The target was a polymerase nucleotidyl transferase domain-containing protein from Gammaproteobacteria: MVNTKYTLLIGSFARGTGDLNSDIDMLRIGHTMSVMKPANINQHLPLSYVDYDLNSFFKLYDAGSLFLYHAFFEGRLLDGDSDQWNKLRENFVVSDNFIAPINEYLEVLEYIDSYPGYELSFVPYLSNIFKCLKNIGIFQLASRKQYDFEKMVALEAGCGLTSTDAHTLILANAVYERSMPISLQLMTEFEKSANEWNRRLNGQIARLANDI

The starting design was a 76-residue minibinder: DEDERRERLRELLAIFPVMKEFYKPFKEYKEDFKENGGPNSDEYKKAEEEFYKQMEFLDEEQKKVFKEFDKEFGFK

Backbone model:
């Protein structure tokens, strides 16, 4: 299959749960050069791209990548041979072992735990905790054959967080990734949350490691 | 690629000490400042502006490195 190319909508808009804080997430496979953002898209939300060449795609495919499960079963093919794409999906076998990626995110968390405590660091600190726990939660659910990629579900059901903690982490990540202005009141809420995480993060890492 | 992911992990872990050392002087400056002149001085305002500028640069570098680390697992 020479020059095979696929473009998919993925993420919250492919799931139908996108909002004003969501990126428009695009997966591009086999696009080797000069593929820029689509021209003349009239949108007010950021475009986000994930790009794989074909070799990288088939390595992930053969490994049963959970990210490719997400693309196959939540994604919407926008461009490419749909019959060929459907055959790839039908033959795809997702991995049943996610210990390695969970441990990698736990290692990042251990390093973040040593980092903290300054006012201007609160938002990136919470955002980094969010990124790690969201992915750990998705992998934990997938280890139980639950394939759910929604942020709240990953944090609550996957990591055992309260709805308040999950919502605060999601908001901090949105603020950080979009460089949104922050009121003094919101910064105070983030400082309080960050201080609580700094106190309890080692215990949470240990608990998550035992759940593997 | 697994070797590429491990390299990105090392890069990600290397950024956090740099950000920590960058943030530390600003906190110390603010505490000292309460005793020496307050936030309305031109020197404080200029230093704060330069600090935020450099913070934005480091934040963008951290976001890039984290995004590359997440490339195969960063679910949307």
């Amino acid at each position: 299959m020479v020059n095979t190319k696929y473009t998919l909508l993925i993420g919250s808009f492919a799931r139908g749960t996108g909002d004003l804080n969501s990126d428009i997430d695009m997966l591009r496979i086999g696009h080797t050069m000069s593929v820029m953002k689509p021209a003349n898209i009239n949108q007010h939300l950021p475009l986000s791209y994930v790009d794989y060449d074909l070799n990288s795609f088939f390595k992930l495919y053969d490994a049963g990548s959970l990210f490719l499960y997400h693309a196959f079963f939540e994604g919407r093919l926008l461009d490419g041979d749909s019959d060929q794409w459907n055959k790839l999906r039908e033959n795809f076998v997702v991995s049943d072992n996610f210990i390695a990626p969970i441990n990698e995110y736990l290692e990042v968390l251990e390093y973040i735990d040593s980092y903290p405590g300054y006012e201007l660091s609160f938002v990136p600190y919470l955002s980094n905790i969010f990124k790690c726990l969201k992915n750990i939660g998705i992998f934990q659910l997938a280890s139980r054959k639950q394939y759910d990629f929604e942020k709240m579900v990953a944090l609550e059901a996957g990591c055992g967080l309260t709805s308040t903690d999950a919502h605060t982490l999601i908001l901090a990540n949105a603020v950080y990734e979009r460089s949104m202005p922050i009121s003094l009141q919101l910064m105070t809420e983030f400082e309080k949350s960050a201080n609580e995480w700094n106190r309890r993060l080692n215990g949470q890492i240990a608990r998550l490691a035992n759940d593997i | 690629d697994e070797d590429e992911r491990r390299e990105r992990l090392r890069e990600l872990l290397a950024i956090f000490p740099v950000m920590k050392e960058f943030y530390k002087p600003f906190k110390e400056y603010k505490e000292d400042f309460k005793e020496n002149g307050g936030p309305n001085s031109d020197e404080y305002k200029k230093a704060e502006e330069e600090f935020y500028k450099q913070m934005e640069f480091l934040d963008e570098e951290q976001k890039k490195v984290f995004k590359e680390f997440d490339k195969e697992f960063g679910f949307k």

The site was largely helical. Target residues Y105, V108, Y111 and I112 formed a nonpolar strip, bordered by acidic E104 and E107, with L120, N128 and Y176 nearby. The binder laid two helices across it, and its C-terminal end reached target F67 and F139. All structures and binding outcomes described here were computed, not measured.

## Variant 1

Y23H in helix 1, with F73M and F75E in helix 2, was predicted to diminish binding sharply. Binder Y23 had rested on target Y118, L120 and S121, F73 on P101, Y105 and F139, and F75 in a mostly nonpolar cluster including L66, F67 and I138. The variant could not be placed reliably. A carboxylate would suit that cluster poorly, but any of the edits could have contributed.

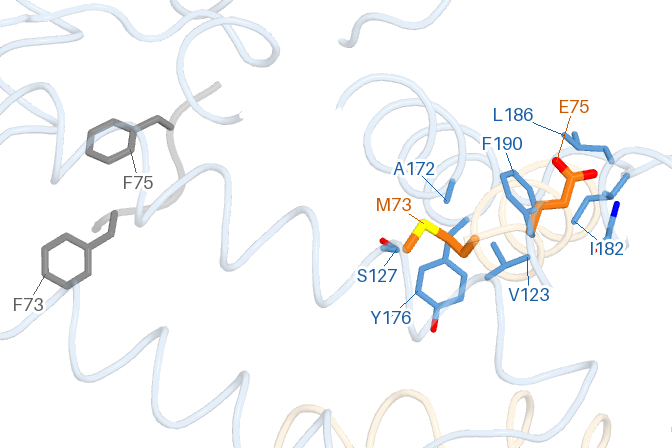
F75E and F73M laid onto the earlier design's pose, with target V123, S127 and Y176 among the residues drawn; old side chains are gray, new ones orange and target residues blue. In every panel, a dashed line is a polar contact in that particular model; some don't hold up in repeat predictions, and the text doesn't count them.

## Variant 2

L13I in helix 1, with K71Y and F73M in helix 2, also brought a steep drop in predicted binding. Binder L13 had lain against target E107, V108 and Y111, while K71 had hydrogen-bonded to D51 and Y52. With no dependable model of the complex, the effects of branching, lost charge and a lost ring could not be separated.

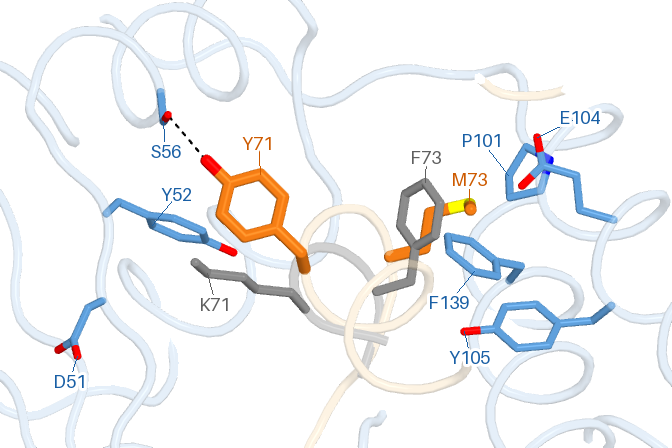
F73M and K71Y with target D51, Y52, P101, Y105 and F139.

## Variant 3

F69A in helix 2 and K76Q in the terminal loop were predicted to diminish binding greatly. Binder F69 had covered target E104, Y105 and V108, and K76 had touched R15 and D25. No convincing placement emerged. Trading a ring for a methyl group plausibly left the nonpolar strip uncovered.

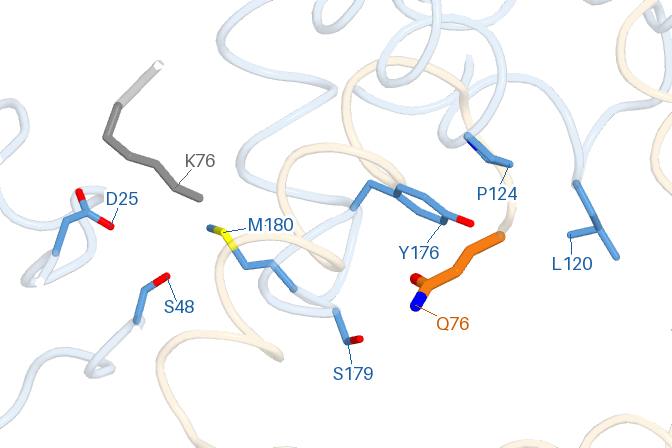
K76Q laid onto the earlier design's pose, with target D25, L120, P124 and Y176 among the residues drawn.

## Variant 4

Together, L9K in helix 1 and D59H and D70E in helix 2 were predicted to boost binding. Binder L9 had only grazed the target, whereas lysine packed against acidic E104 and E107 and formed salt bridges with both, although binder R5 lost its own bridge to E104.

Binder H59 stayed against target Y176, as aspartate had, and added a hydrogen bond to Y118. The longer E70 exchanged a hydrogen bond with target Y105 for one with N135 and a salt bridge to K134. Better charge pairing probably helped. All three edits were carried forward.

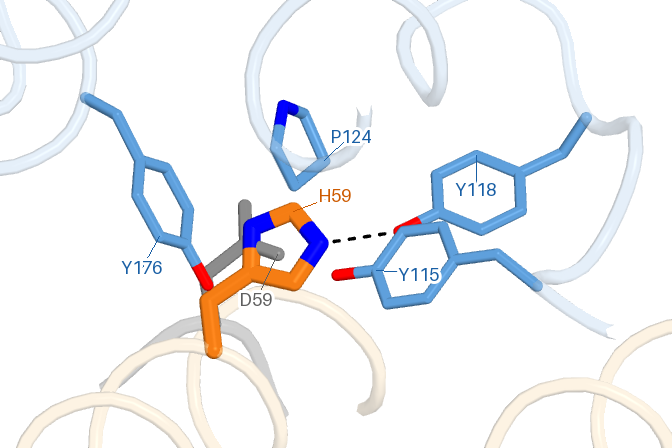
D59H with target Y115, Y118, P124 and Y176.

## Variant 5

K63L, F66Y and F69V, all in helix 2, were predicted to diminish binding severely. Binder K63 had hydrogen-bonded to target S179 and the Y176 backbone, which a leucine side chain cannot do. Binder F66 had contacted target Y105, N128 and K131, and F69 had covered Y105 and V108. The new complex was too uncertain to show whether an added hydroxyl or a smaller side chain had disturbed that packing.

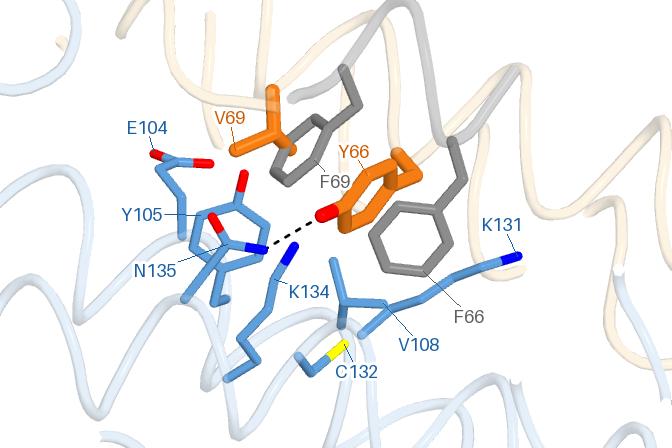
F66Y and F69V with target Y105, V108, K131 and C132.

## Variant 6

With M19E in helix 1 and Q62I in helix 2, predicted binding diminished. Binder M19 had packed against target Y115, which glutamate scarcely reached. Isoleucine touched target N128 but could not reproduce glutamine's hydrogen bonds to N128 and Y176. The binder shifted, and its L12 and L13 left target V108. Each edit seemed to give a partner the wrong chemistry: charge for a ring, hydrocarbon for polar groups.

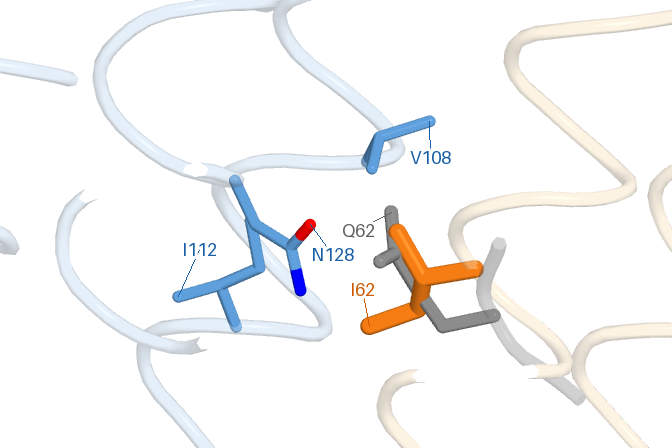
Q62I with target V108, I112 and N128, the old binder laid onto the new pose.

## Variant 7

M55I and G74R, both in helix 2, were predicted to boost binding. Binder position 55 moved from target Y118 to L120, a natural partner for isoleucine. Glycine 74 had offered almost no surface, while arginine's long side chain packed against target F67. Binder F66 also gained target C132. This added packing apparently outweighed losses that included binder E70's salt bridge, and both edits joined the best design so far.

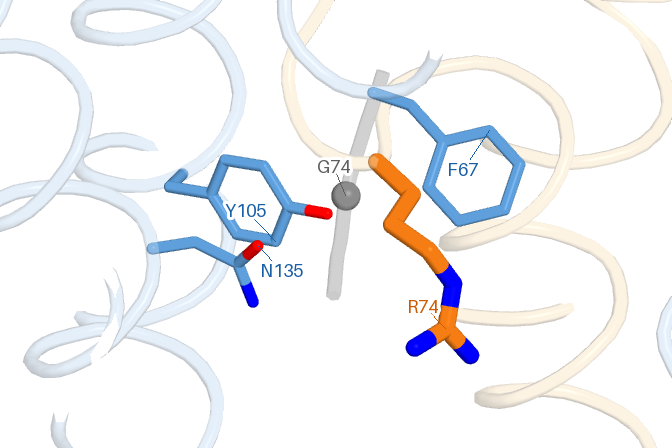
G74R with target F67, Y105 and N135.

## Variant 8

The pair F16L in helix 1 and F69Y in helix 2 was predicted to diminish binding. Binder F16 had spanned target V108, Y111, I112 and N128, but the smaller leucine reached only Y111 and I112. Binder Y69 kept phenylalanine's contacts with target Y105 and V108. Reduced coverage at 16 was the more visible cost, though the new hydroxyl could also have mattered.

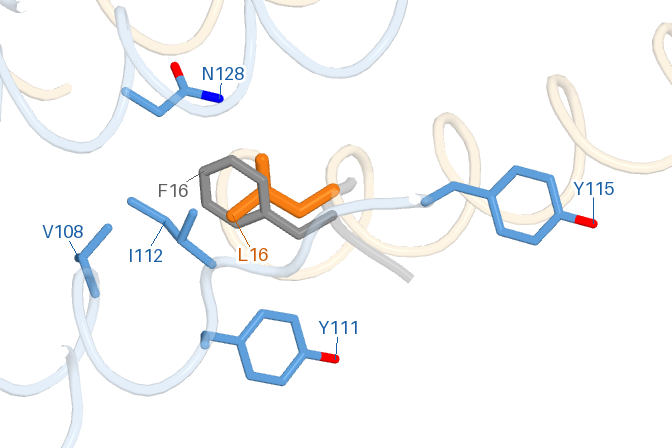
F16L with target V108, Y111, I112, Y115 and N128.

## Variant 9

L13M and M19H in helix 1, with R74T in helix 2, diminished predicted binding by a wide margin. Binder M13 kept target Y111 but lost V108, H19 gave up methionine's contacts with Y115 and P124, and the short T74 hardly reached F67. The binder moved, and its K9 lost the salt bridge to target E104. Packing had thinned at all three edited positions.

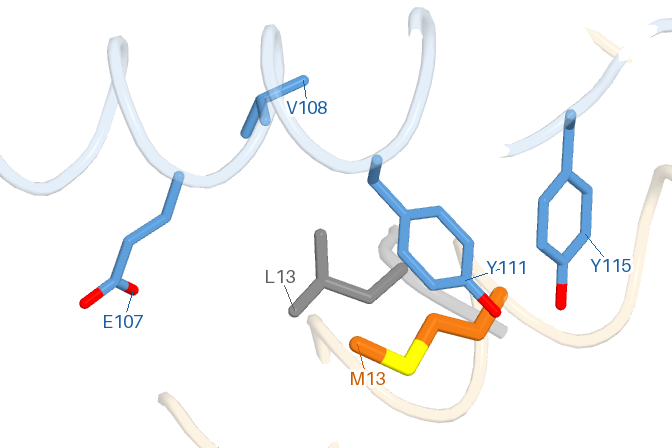
L13M with target E107, V108, Y111 and Y115.

## Variant 10

A large fall in predicted binding followed F16M and K20L in helix 1 and R74L in helix 2. Binder M16 touched target Y115 in place of all of phenylalanine's partners. Binder L20 kept lysine's contact with Y115 and added P116 and G117, while L74 still met F67. Extra packing on the target's loop apparently could not replace the ring on its nonpolar strip.

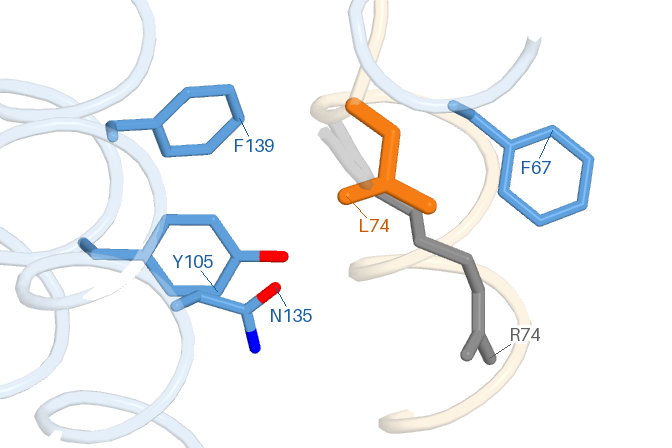
R74L with target F67, Y105, N135 and F139.

## Variant 11

K24V in helix 1, with Q62Y and E70D in helix 2, was predicted to diminish binding heavily. Binder position 24 lost only a faint contact with target Y118, and D70 kept the hydrogen bond to N135 while adding one to Y105. Binder Y62 leaned on target N128 without either of glutamine's hydrogen bonds, and binder F16 lost N128. The bulky ring may have fitted poorly where an amide had linked two partners.

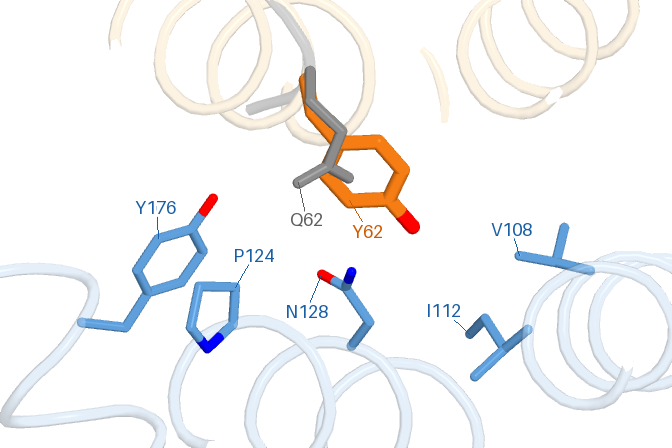
Q62Y with target V108, I112, P124, N128 and Y176.

## Variant 12

K30R in helix 1, with Q62S and K63R in helix 2, was predicted to diminish binding drastically. Binder K30 had only brushed target E119, but Q62 and K63 had hydrogen-bonded around N128, Y176 and S179. The variant had no trustworthy placement. Serine is shorter than glutamine and arginine's tip is broader than lysine's, so preserving polarity and charge may not have preserved the geometry.

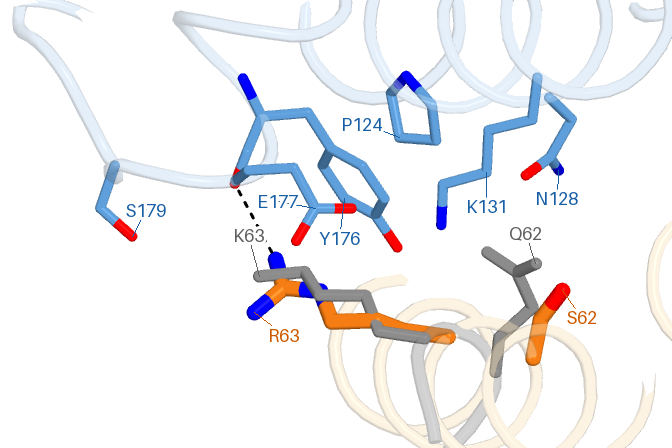
K63R and Q62S with target N128, Y176, E177 and S179.

## Variant 13

F73M and F75G in helix 2, with K76Y in the terminal loop, were predicted to boost binding. Binder M73 kept phenylalanine's contacts with target E104 and Y105 and added P101. Glycine gave up binder F75's cluster around target L66, F67 and I138. Binder Y76, replacing a lysine that no longer held any contact, packed against target A100, P101 and F139 and made a backbone-to-backbone hydrogen bond with L66. Binder R74 gained a backbone hydrogen bond to target S65, and R5 recovered E104.

Glycine's flexibility may have let the tail settle with a different ring as its anchor. All three edits were kept. F73M had also appeared in variants 1 and 2, so those losses did not mean that methionine was always unwelcome there.

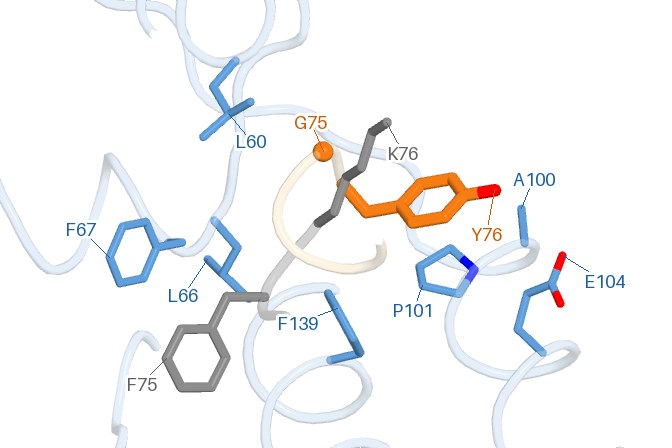
K76Y and F75G with target L66, F67, A100, P101 and F139.

## Variant 14

K9R in helix 1, with K71Y and M73W in helix 2, was predicted to diminish binding sharply. Binder R9 retained both salt bridges, and Y71 turned a faint contact with target Y52 into packing on V50 and Y52 and a hydrogen bond to the D51 backbone. Binder W73 left target P101, E104 and Y105 for F67 and F139. The indole may have been too large for methionine's place, but the contacts did not explain so large a loss.

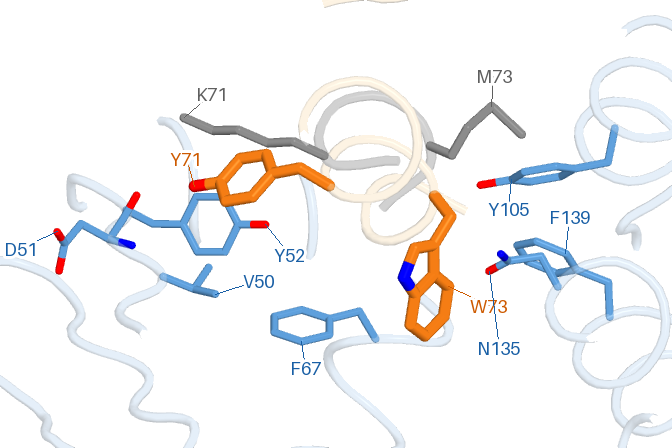
M73W and K71Y with target V50, Y52, F67, Y105 and F139.

## Variant 15

Combining L13K in helix 1 with K53A and Q62I in helix 2 diminished predicted binding. Binder K13 kept target Y111 but lost V108, which probably favored leucine's nonpolar tip. Binder I62 again lacked the hydrogen bonds to target N128 and Y176, and binder K63 lost its bond to S179. Neither residue at binder position 53 engaged the target.

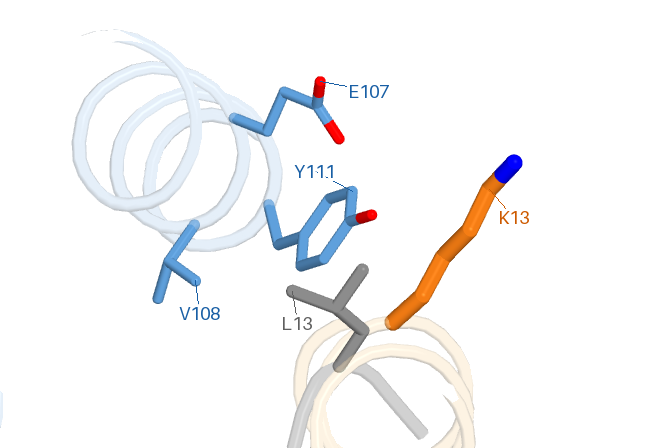
L13K with target E107, V108 and Y111.

## Variant 16

R6K and E21A in helix 1, with E68A in helix 2, left predicted binding essentially unchanged. None of these binder positions had a lasting target contact before or after, which probably explained their tolerance. The edits were not kept.

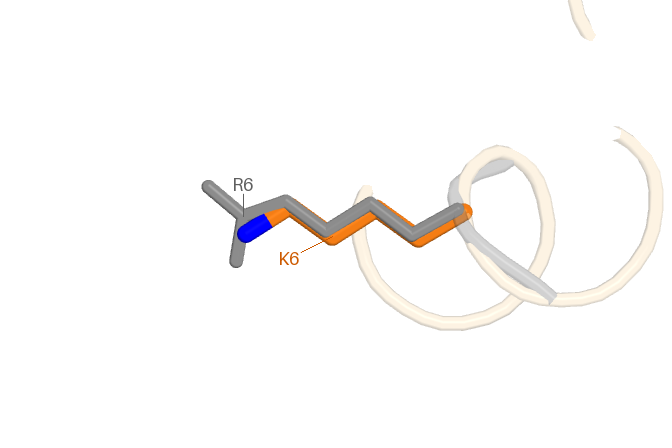
R6K, with no target residue close enough to be drawn.

## Variant 17

Y23M in helix 1, with Y52R and M73D in helix 2, was predicted to diminish binding greatly. Binder Y23 had spread across target Y115, P116, L120 and S121, of which methionine kept only S121. Binder R52 all but lost tyrosine's contact with target L120. Binder D73 hydrogen-bonded to target Y105 but left P101 and E104, whose negative charge may have repelled it.

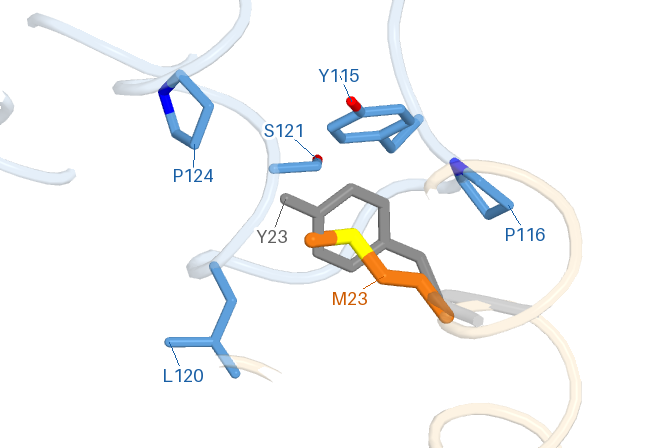
Y23M with target Y115, P116, L120, S121 and P124.

## The final design

The best design overall was variant 13: DEDERRERKRELLAIFPVMKEFYKPFKEYKEDFKENGGPNSDEYKKAEEEFYKQIEFLHEEQKKVFKEFEKEMRGY

It carried L9K, M55I, D59H, D70E, F73M, G74R, F75G and K76Y. Its predicted binding was far better than that of the starting design, and its interface was modelled with confidence.

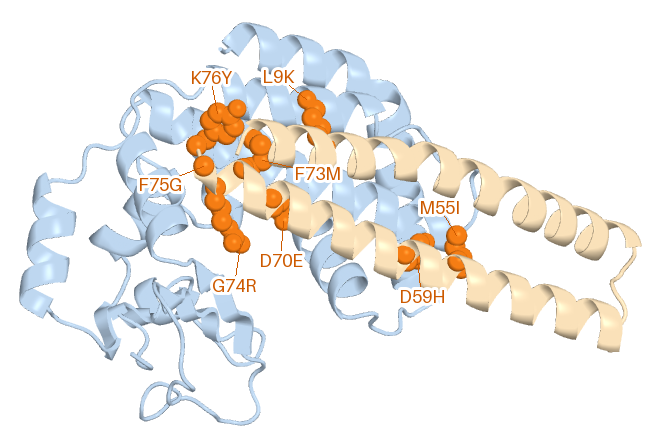
The whole final complex, with the target pale blue, the binder pale orange and side chains that differ from the start as orange spheres.

## What the target favored

Because edits always came in groups, these preferences were inferred from patterns. The predictions favored nonpolar coverage of target Y105, V108, Y111 and I112 by binder L13 and the phenylalanines at 16, 66 and 69. Binder Y23 and Y52 supplied rings against target L120. At the edges, the models favored a positive side chain at binder position 9 facing target E104 and E107, and hydrogen-bonding partners for target N128, N135 and Y176, supplied by binder H59, Q62, K63 and E70. At the C-terminal end, they favored a flexible nonpolar residue at 73, a long side chain at 74, and glycine followed by tyrosine reaching target P101 and F139.

The predictions argued against shrinking the rings at binder positions 16, 23 and 69, replacing L13, or placing a very bulky or acidic residue at 73. Every variant that replaced binder Q62 fared worse, suggesting that this site needed an amide's reach and hydrogen bonds.